Q: What chemical problem does this site pose?

A: The target, UPF0342 protein lwe2240 from Listeria welshimeri serovar 6b, offers a mostly helical surface where hydrophobic side chains lie among glutamines and acids. An antibody Fv has to cover the greasy parts without stranding polar groups. Every structure and binding effect here is computed, not measured.

Q: The target sequence is: MAVNIYDLAHDLDKGIRETPEFLSLQDAYREVNENADAKAKFERFRDVQVTIQEKQMTGQEIDDETVNVAQEVAQEVQENELIVKLMEKEQAMSTIINDLNRIIMTPLQDLYNVSND

The starting Fv is: VH: QVQLVQSGAEVKKPGASVKVSCKASGYTFTEYAIHWVRQAPGQGLEWVGWILIKYGKTFYAQKFRGRVTMTRDTSISTAYMELSRLRSDDTAVYYCARARESYFGILLEYWGRGTLVTVSS VL: QAVLTQPPSVSGAPGQRVTISCTGSSSNIGRGSFIHWYQQLPGTAPKLLIYGNIFRASGVPDRFSGSKSGTSASLAITGLQAEDEADYYCQSHLIRSNEVVFGGGTQLTVL

Structure prediction before any mutation:
């Protein structure tokens, strides 16, 4: 049987879901979403970060009030133990995803390195 | 594994220009920004600016505006920093670093080994 | 003028705990923001050590920790080892101008 690349991708999806890192992230996510205060603070933090990023990418000015809100929200999330745990688990998972993406890209990088080097 | 390989040491006279290169490998070059940071002998780190590789958009520290140009060539996965009208106090090691966006602002995850630029008469 | 202030030097004996402070000097720099820490071993490029005030970068031992209170951040090193002798820099991101700022650096000597 020839290898079906999408079957392998689905096996990877299943494997990711079984990692300790994913299970820990799942648990941390549930804990935040079950706590109304933590959920609200985390969602506000994410919304503010998206707003700031968009303004920076488009060259729009960021006024003093927006900076003050960003600082306040950043402080609130750092003081919330559930959110800090979630952010830690998200970073651990992000590392794994970046490593997997690097591995997936190697065939193309190997191919183009001959022509680019 | 992520690598940033920088061009070799340069010796320049005051008034000249220098162009330092930073060749990236081990990741998708266009998905990350490159920052340039310099360090004069015995001194601390000084941020020069950054380039968003995908779009070529640049941000320069005010001290260097008008003298620095950051570019890239995506076909060879290479970023460049050119500094013009060099002065003796531009003598420094110039680092490139790969950044990514995060909840926490700019992270300089991986660094090149640096390029020594010496400006002397 | 936006500044992140670090002590120029700190020292400690092997096995001890040392801390390195990083203090913002204005509301546009370091205040209420996330602080990152870099280690620079002699003759080498800087390496990301701590990000987002408290999170360790990949491969960083848990004897390194970060904290932040108000406009002051701190890097703590416990179980001090000879290999920890390096320069340490804090860093922030100025949201308004989209600029990066480093502290002046702290030279750690292990006695």
């Amino acid at each position: 049987m020839a290898v079906n690349i999408y079957d392998l991708a689905h096996d990877l999806d299943k494997g990711i879901r079984e990692t300790p890192e994913f299970l820990s992230l799942q648990d941390a996510y549930r804990e935040v979403n079950e706590n109304a205060d933590a959920k609200a603070k985390f969602e506000r933090f994410r919304d503010v970060q998206v707003t700031i990023q968009e303004k920076q990418m488009t060259g729009q000015e960021i006024d003093d009030e927006t900076v003050n809100v960003a600082q306040e929200v950043a402080q609130e999330v750092q003081e919330n133990e559930l959110i800090v745990k979630l952010m830690e688990k998200e970073q651990a998972m992000s590392t794994i995803i970046n490593d997997l993406n690097r591995i997936i890209m190697t065939p193309l990088q190997d191919l183009y390195n001959v022509s680019n080097d | 594994q992520v690598q940033l390989v920088q061009s070799g040491a340069e010796v320049k006279k005051p008034g000249a220009s220098v162009k330092v290169s930073c060749k990236a490998s081990g990741y998708t070059f266009t998905e990350y920004a490159i920052h340039w940071v310099r360090q004069a002998p015995g001194q601390g780190l000084e941020w020069v600016g950054w380039i968003l590789i995908k779009y070529g958009k640049t941000f320069y520290a005010q001290k260097f505006r008008g003298r620095v140009t950051m570019t890239r060539d995506t076909s060879i996965s290479t970023a460049y920093m050119e500094l013009s009208r060099l002065r003796s106090d531009d003598t420094a090691v110039y680092y490139c670093a790969r950044a990514r966006e995060s909840y926490f602002g700019i992270l300089l995850e991986y660094w090149g080994r640096g390029t020594l630029v010496t400006v002397s008469s | 003028q936006a500044v992140l202030t670090q002590p120029p030097s700190v020292s400690g004996a092997p096995g001890q705990r040392v801390t390195i402070s990083c203090t913002g000097s204005s509301s546009n720099i370091g205040r209420g923001s996330f602080i990152h820490w870099y280690q620079q071993l002699p003759g080498t490029a800087p390496k990301l050590l701590i990000y987002g005030n408290i999170f360790r970068a990949s491969g960083v031992p848990d004897r390194f920790s970060g904290s932040k209170s108000g406009t002051s951040a701190s890097l703590a090193i416990t179980g001090l080892q000879a290999e920890d002798e390096a320069d340490y820099y804090c860093q922030s991101h100025l949201i308004r101008s989209n600029e990066v700022v480093f502290g002046g650096g702290t030279q750690l000597t292990v006695l």

How are residues identified?

A: Numbering is sequential along each chain, not an antibody scheme. Binder residues carry VH or VL; the rest are the target's.

Q: What do VH Y103M in CDR-H3 and VL G32W in CDR-L1 do?

A: The pair ranks worse than the start, which remains the reference, the best design so far. VH Met103 still lies against Phe45 and Met87 but lacks the tyrosine's hydrogen bond to Glu90. VL Trp32 adds contact around Gln71 and Gln75, apparently without compensating.

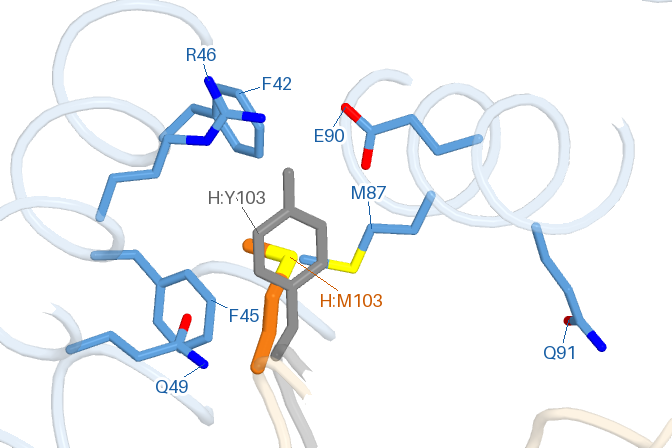
VH Y103M near Phe45, Met87 and Glu90, with the old side chain gray, the new orange and target residues blue. Here and below, any dashes link polar atoms that lie close in one sampled model; the discussion ignores those that don't recur across predictions.

Q: And VH L52V in CDR-H2 with VH Y103R?

A: The predicted effect is positive, and both enter the reference. VH Val52 touches Met57 as leucine did. VH Arg103 rests on Phe45 and Gln49 and replaces the hydrogen bond to Glu90 with a salt bridge. Its greasy stem and charged tip plausibly suit this mixed patch.

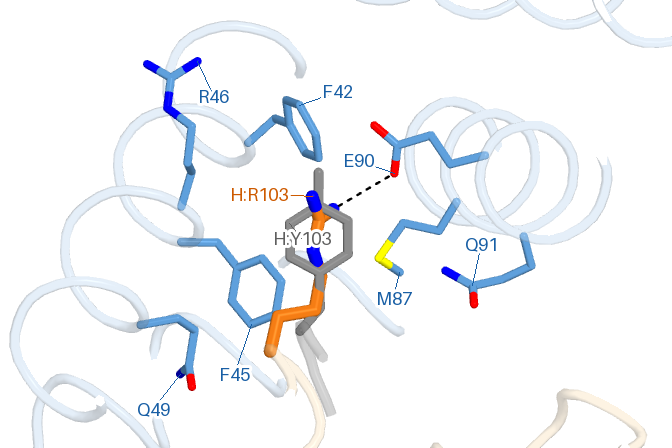
VH Y103R beside Phe45, Gln49 and Glu90.

Q: What about VH R103F with VL F34T in CDR-L1 and VL N53F in CDR-L2?

A: This ranks far worse, with no reliable binding arrangement predicted. The changes remove the Glu90 salt bridge, VL Phe34's ring against Phe45, and VL Asn53's hydrogen bond to Gln78. Any of these could matter.

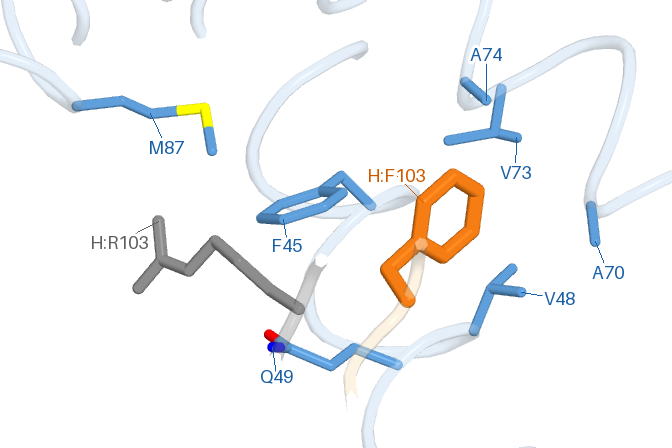
VH R103F with Phe45, Gln49 and Met87.

Q: How do VH R100S and VH R103Y, both in CDR-H3, fare?

A: They probably rank worse. VH position 100 has no lasting contact either way. VH Tyr103 keeps Phe45 but hydrogen-bonds to Arg46 instead of pairing with Glu90, perhaps a poor exchange.

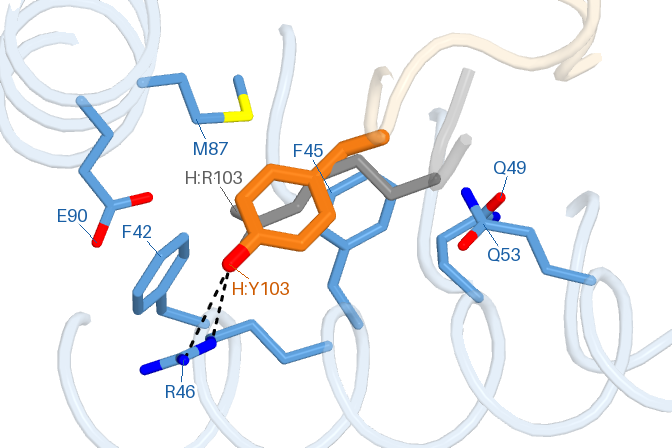
VH R103Y near Phe45, Arg46 and Glu90.

Q: What follows from VH E101L in CDR-H3 and VL G30S in CDR-L1?

A: The modelled interaction gets stronger, making this the reference. VH Glu101 touched Met57; leucine lies along Gln53 and Gln56, possibly covering them without the cost of burying a charge. VL Ser30 adds a hydrogen bond to Gln71 that glycine lacked. Their contributions cannot be separated.

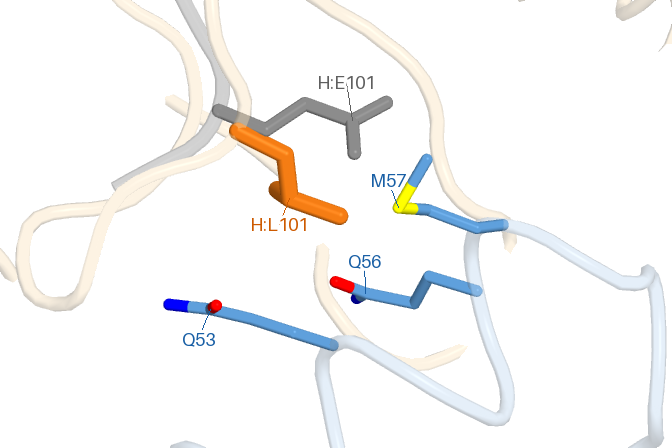
VH E101L with Gln53, Gln56 and Met57.

Q: And VH Y55L in CDR-H2, VL S30H, and VL R96Y in CDR-L3?

A: That round is computed to be highly unfavorable, and yields no trustworthy complex. In the reference, VH Tyr55 covers Met57, VL Ser30 bonds to Gln71 and VL Arg96 forms a salt bridge with Asp64, which neutral tyrosine cannot reproduce.

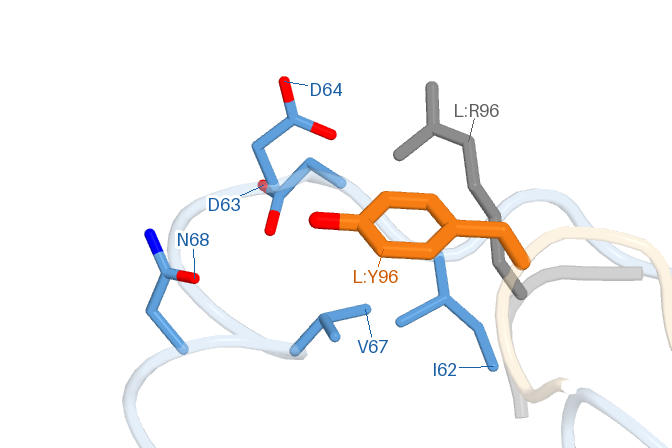
VL R96Y near Asp64, Val67 and Asn68.

Q: What about VH R100A with VL I95L in CDR-L3?

A: The predicted effect is about neutral, so the reference stays. VH position 100 remains unengaged. VL Leu95 meets Ile52 and Val67 as isoleucine did. A backbone hydrogen bond to Gln56 goes, while VL Arg96 gains a bond to Asn68.

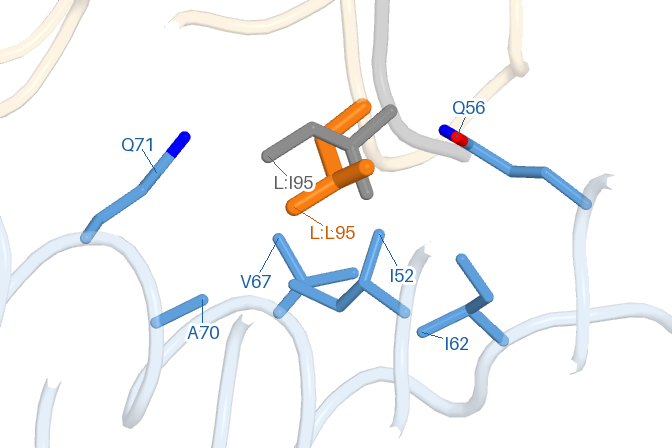
VL I95L beside Ile52, Gln56 and Val67.

Q: How about VL N28K in CDR-L1, with VL S97E and VL N98Q in CDR-L3?

A: They rank slightly better and join the reference. VL positions 28 and 97 make no stable contact before or after, and VL Gln98 only grazes Gln56, whose backbone the asparagine bonded. The benefit may be indirect, as VL His93 now hydrogen-bonds to Gln56 and VL Arg96 to Asn68, though VL Ser30 loses its Gln71 bond.

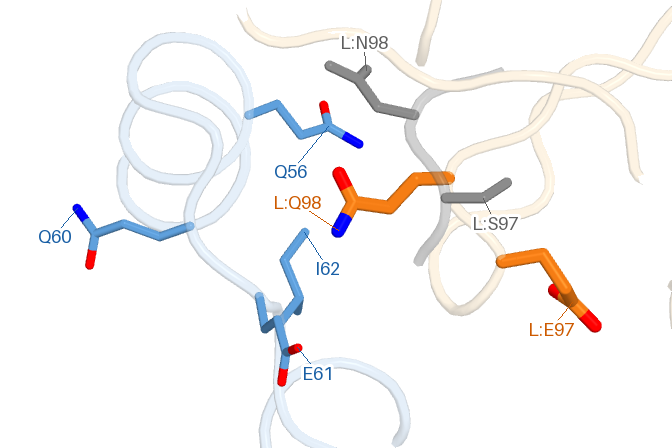
VL N98Q and VL S97E with Gln56, Gln60, Glu61 and Ile62.

Q: What happens with VH R103T and VL R96L?

A: The modelled interaction gets much weaker. VH Thr103 still touches Phe45 and Gln49, and VL Leu96 lies against Asp64, but the salt bridges to Glu90 and Asp64 vanish. Packing alone seems a poor substitute for charge pairing.

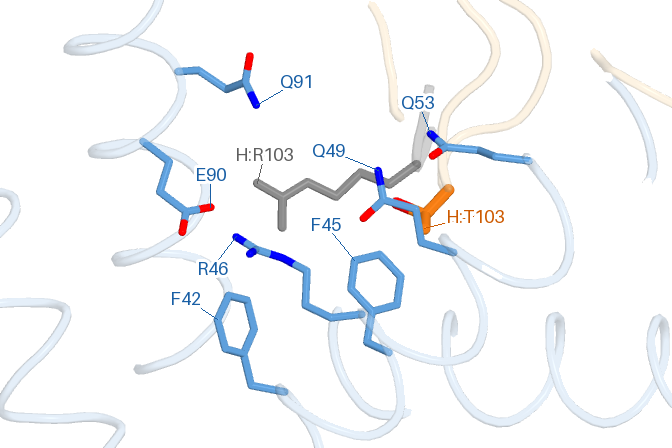
VH R103T near Phe45, Gln49 and Glu90.

Q: And VH S102Y in CDR-H3, VL S33Q in CDR-L1 and VL H93E in CDR-L3?

A: The predicted effect is negative. The first two positions only skim the target before and after. VL Glu93 loses histidine's hydrogen bond to Gln56, and VL Tyr51 loses its bond to Gln91, suggesting a wider disturbance.

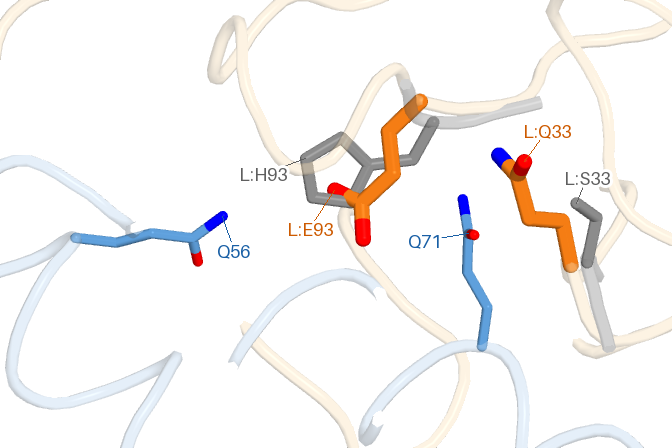
VL H93E and VL S33Q with Gln56 and Gln71.

Q: What of restoring starting residues through VH R103Y and VL Q98N?

A: That ranks worse. VL Asn98 hydrogen-bonds to Gln56 again, but VH Tyr103 turns to Arg46, and losing the Glu90 salt bridge may outweigh the gain.

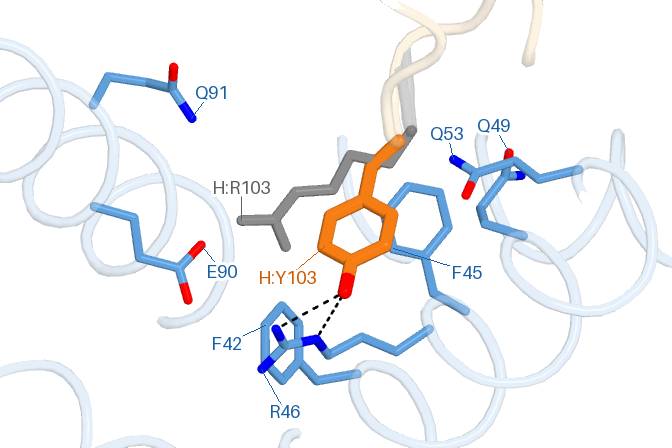
VH R103Y with Arg46, Gln49 and Glu90.

Q: And VH R103Y with its loop neighbor VH F104M?

A: This round ranks about level, leaving the reference in place. Here VH Tyr103 does hydrogen-bond to Glu90, which may explain why it is tolerated. VH Met104 preserves phenylalanine's contact with Met87 and also reaches Gln91.

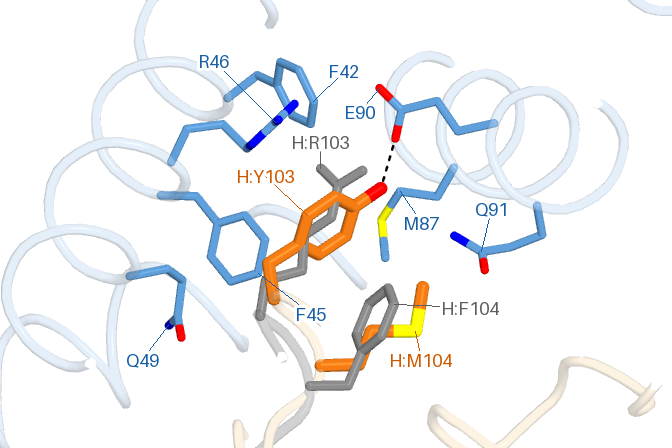
VH R103Y and VH F104M near Phe45, Met87, Glu90 and Gln91.

Q: What do VH Y55M and VL R96L do?

A: They are computed to be unfavorable. VH Met55 merely brushes Met57, where tyrosine covered Met57 and Thr58. VL Leu96 retains Val67 but cannot make arginine's polar links to Asp64 and Asn68. Either loss could be responsible.

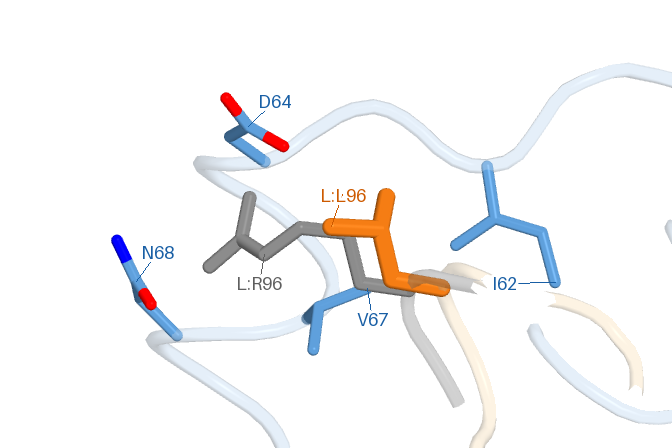
VL R96L beside Asp64, Val67 and Asn68.

Q: How about VH E109D in CDR-H3, VL R31K in CDR-L1 and VL I95L?

A: The modelled interaction hardly changes, and none is kept. Each preserves its side chain's character: VH position 109 stays unengaged, VL Lys31 meets Gln75 as arginine did, and VL Leu95 settles against Ile52 and Val67, which isoleucine only grazes in this reference.

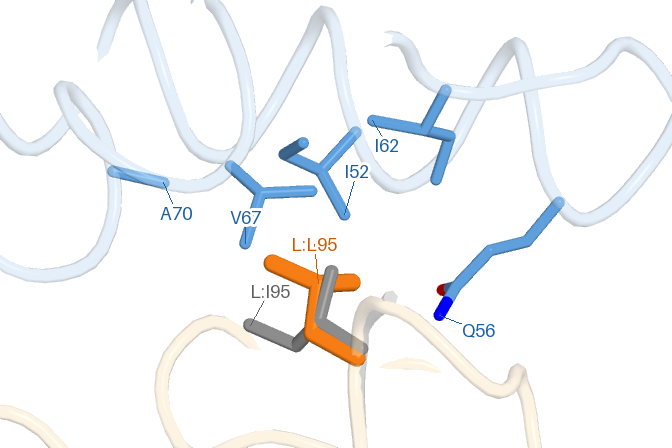
VL I95L with Ile52, Ile62 and Val67.

Q: And VL R31K with VL H93Y?

A: The pair ranks about the same, so the reference holds. The Gln75 contact persists, and VL Tyr93 takes over histidine's hydrogen bond to Gln56. Given that glutamate lost it, the bond may matter more than which ring supplies it.

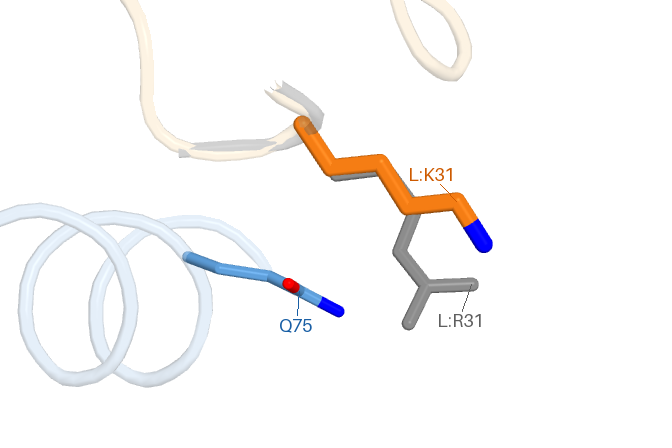
VL R31K beside Gln75.

Q: What comes of VL G32F and VL R96S?

A: The predicted effect is strongly negative, with no dependable placement on the target. Serine cannot replace the salt bridge to Asp64. VL Gly32's backbone bonds to Gln78, and a ring might disturb that approach, although neither bulky replacement there comes alone.

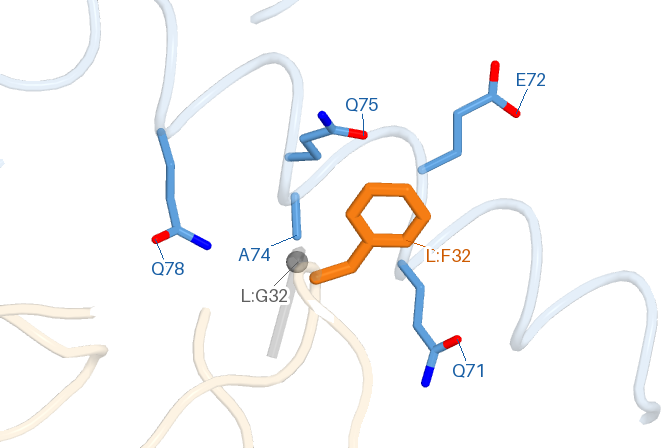
VL G32F near Gln71, Gln75 and Gln78.

Q: And VL S30N with VL F34I?

A: They rank far worse. VL Asn30 bonds to Gln71, which serine only skimmed, but VL Ile34 keeps just Ala74, losing the ring's contacts with Phe45 and Gln78. Along with the threonine round, this suggests that the ring's breadth matters.

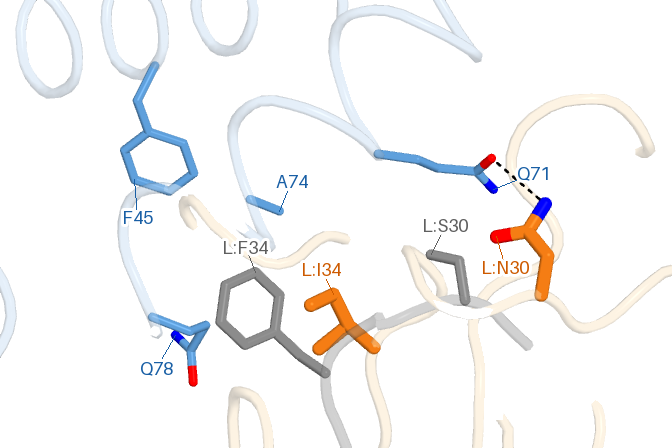
VL F34I and VL S30N with Phe45, Gln71, Ala74 and Gln78.

Q: Which design is best overall?

A: The one carrying VH L52V, E101L and Y103R with VL N28K, G30S, S97E and N98Q. It ranks far better than the start, and its interface is confidently predicted. Its sequence is: VH: QVQLVQSGAEVKKPGASVKVSCKASGYTFTEYAIHWVRQAPGQGLEWVGWIVIKYGKTFYAQKFRGRVTMTRDTSISTAYMELSRLRSDDTAVYYCARARLSRFGILLEYWGRGTLVTVSS VL: QAVLTQPPSVSGAPGQRVTISCTGSSSKISRGSFIHWYQQLPGTAPKLLIYGNIFRASGVPDRFSGSKSGTSASLAITGLQAEDEADYYCQSHLIREQEVVFGGGTQLTVL

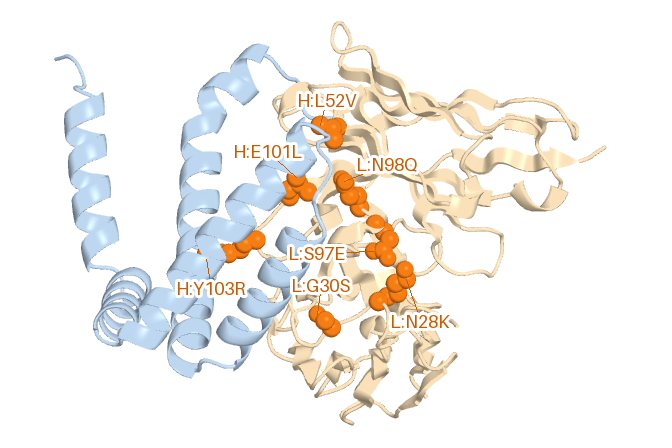
The final complex, with the target pale blue, the binder pale orange and side chains differing from the start as orange spheres.

Q: What does this target want from a binder?

A: The predictions favor salt bridges set among broad packing contacts: VH Arg103 against Phe45 and Glu90, and VL Arg96 against Asp64 and Val67. They favor aromatic VL Phe34 on Phe45 and VH Tyr55 on Met57, nonpolar VH Leu101 along Gln53 and Gln56, a hydrophobic side chain at VH 104 for Met87, and a hydrogen-bond partner for Gln56 at VL 93. Conservative swaps at VL 31 and 95 look tolerated.

They disfavor abandoning Glu90 or Asp64, shrinking those aromatic rings, or adding bulk at VL Gly32. Since the changes always come in groups, each preference remains an inference.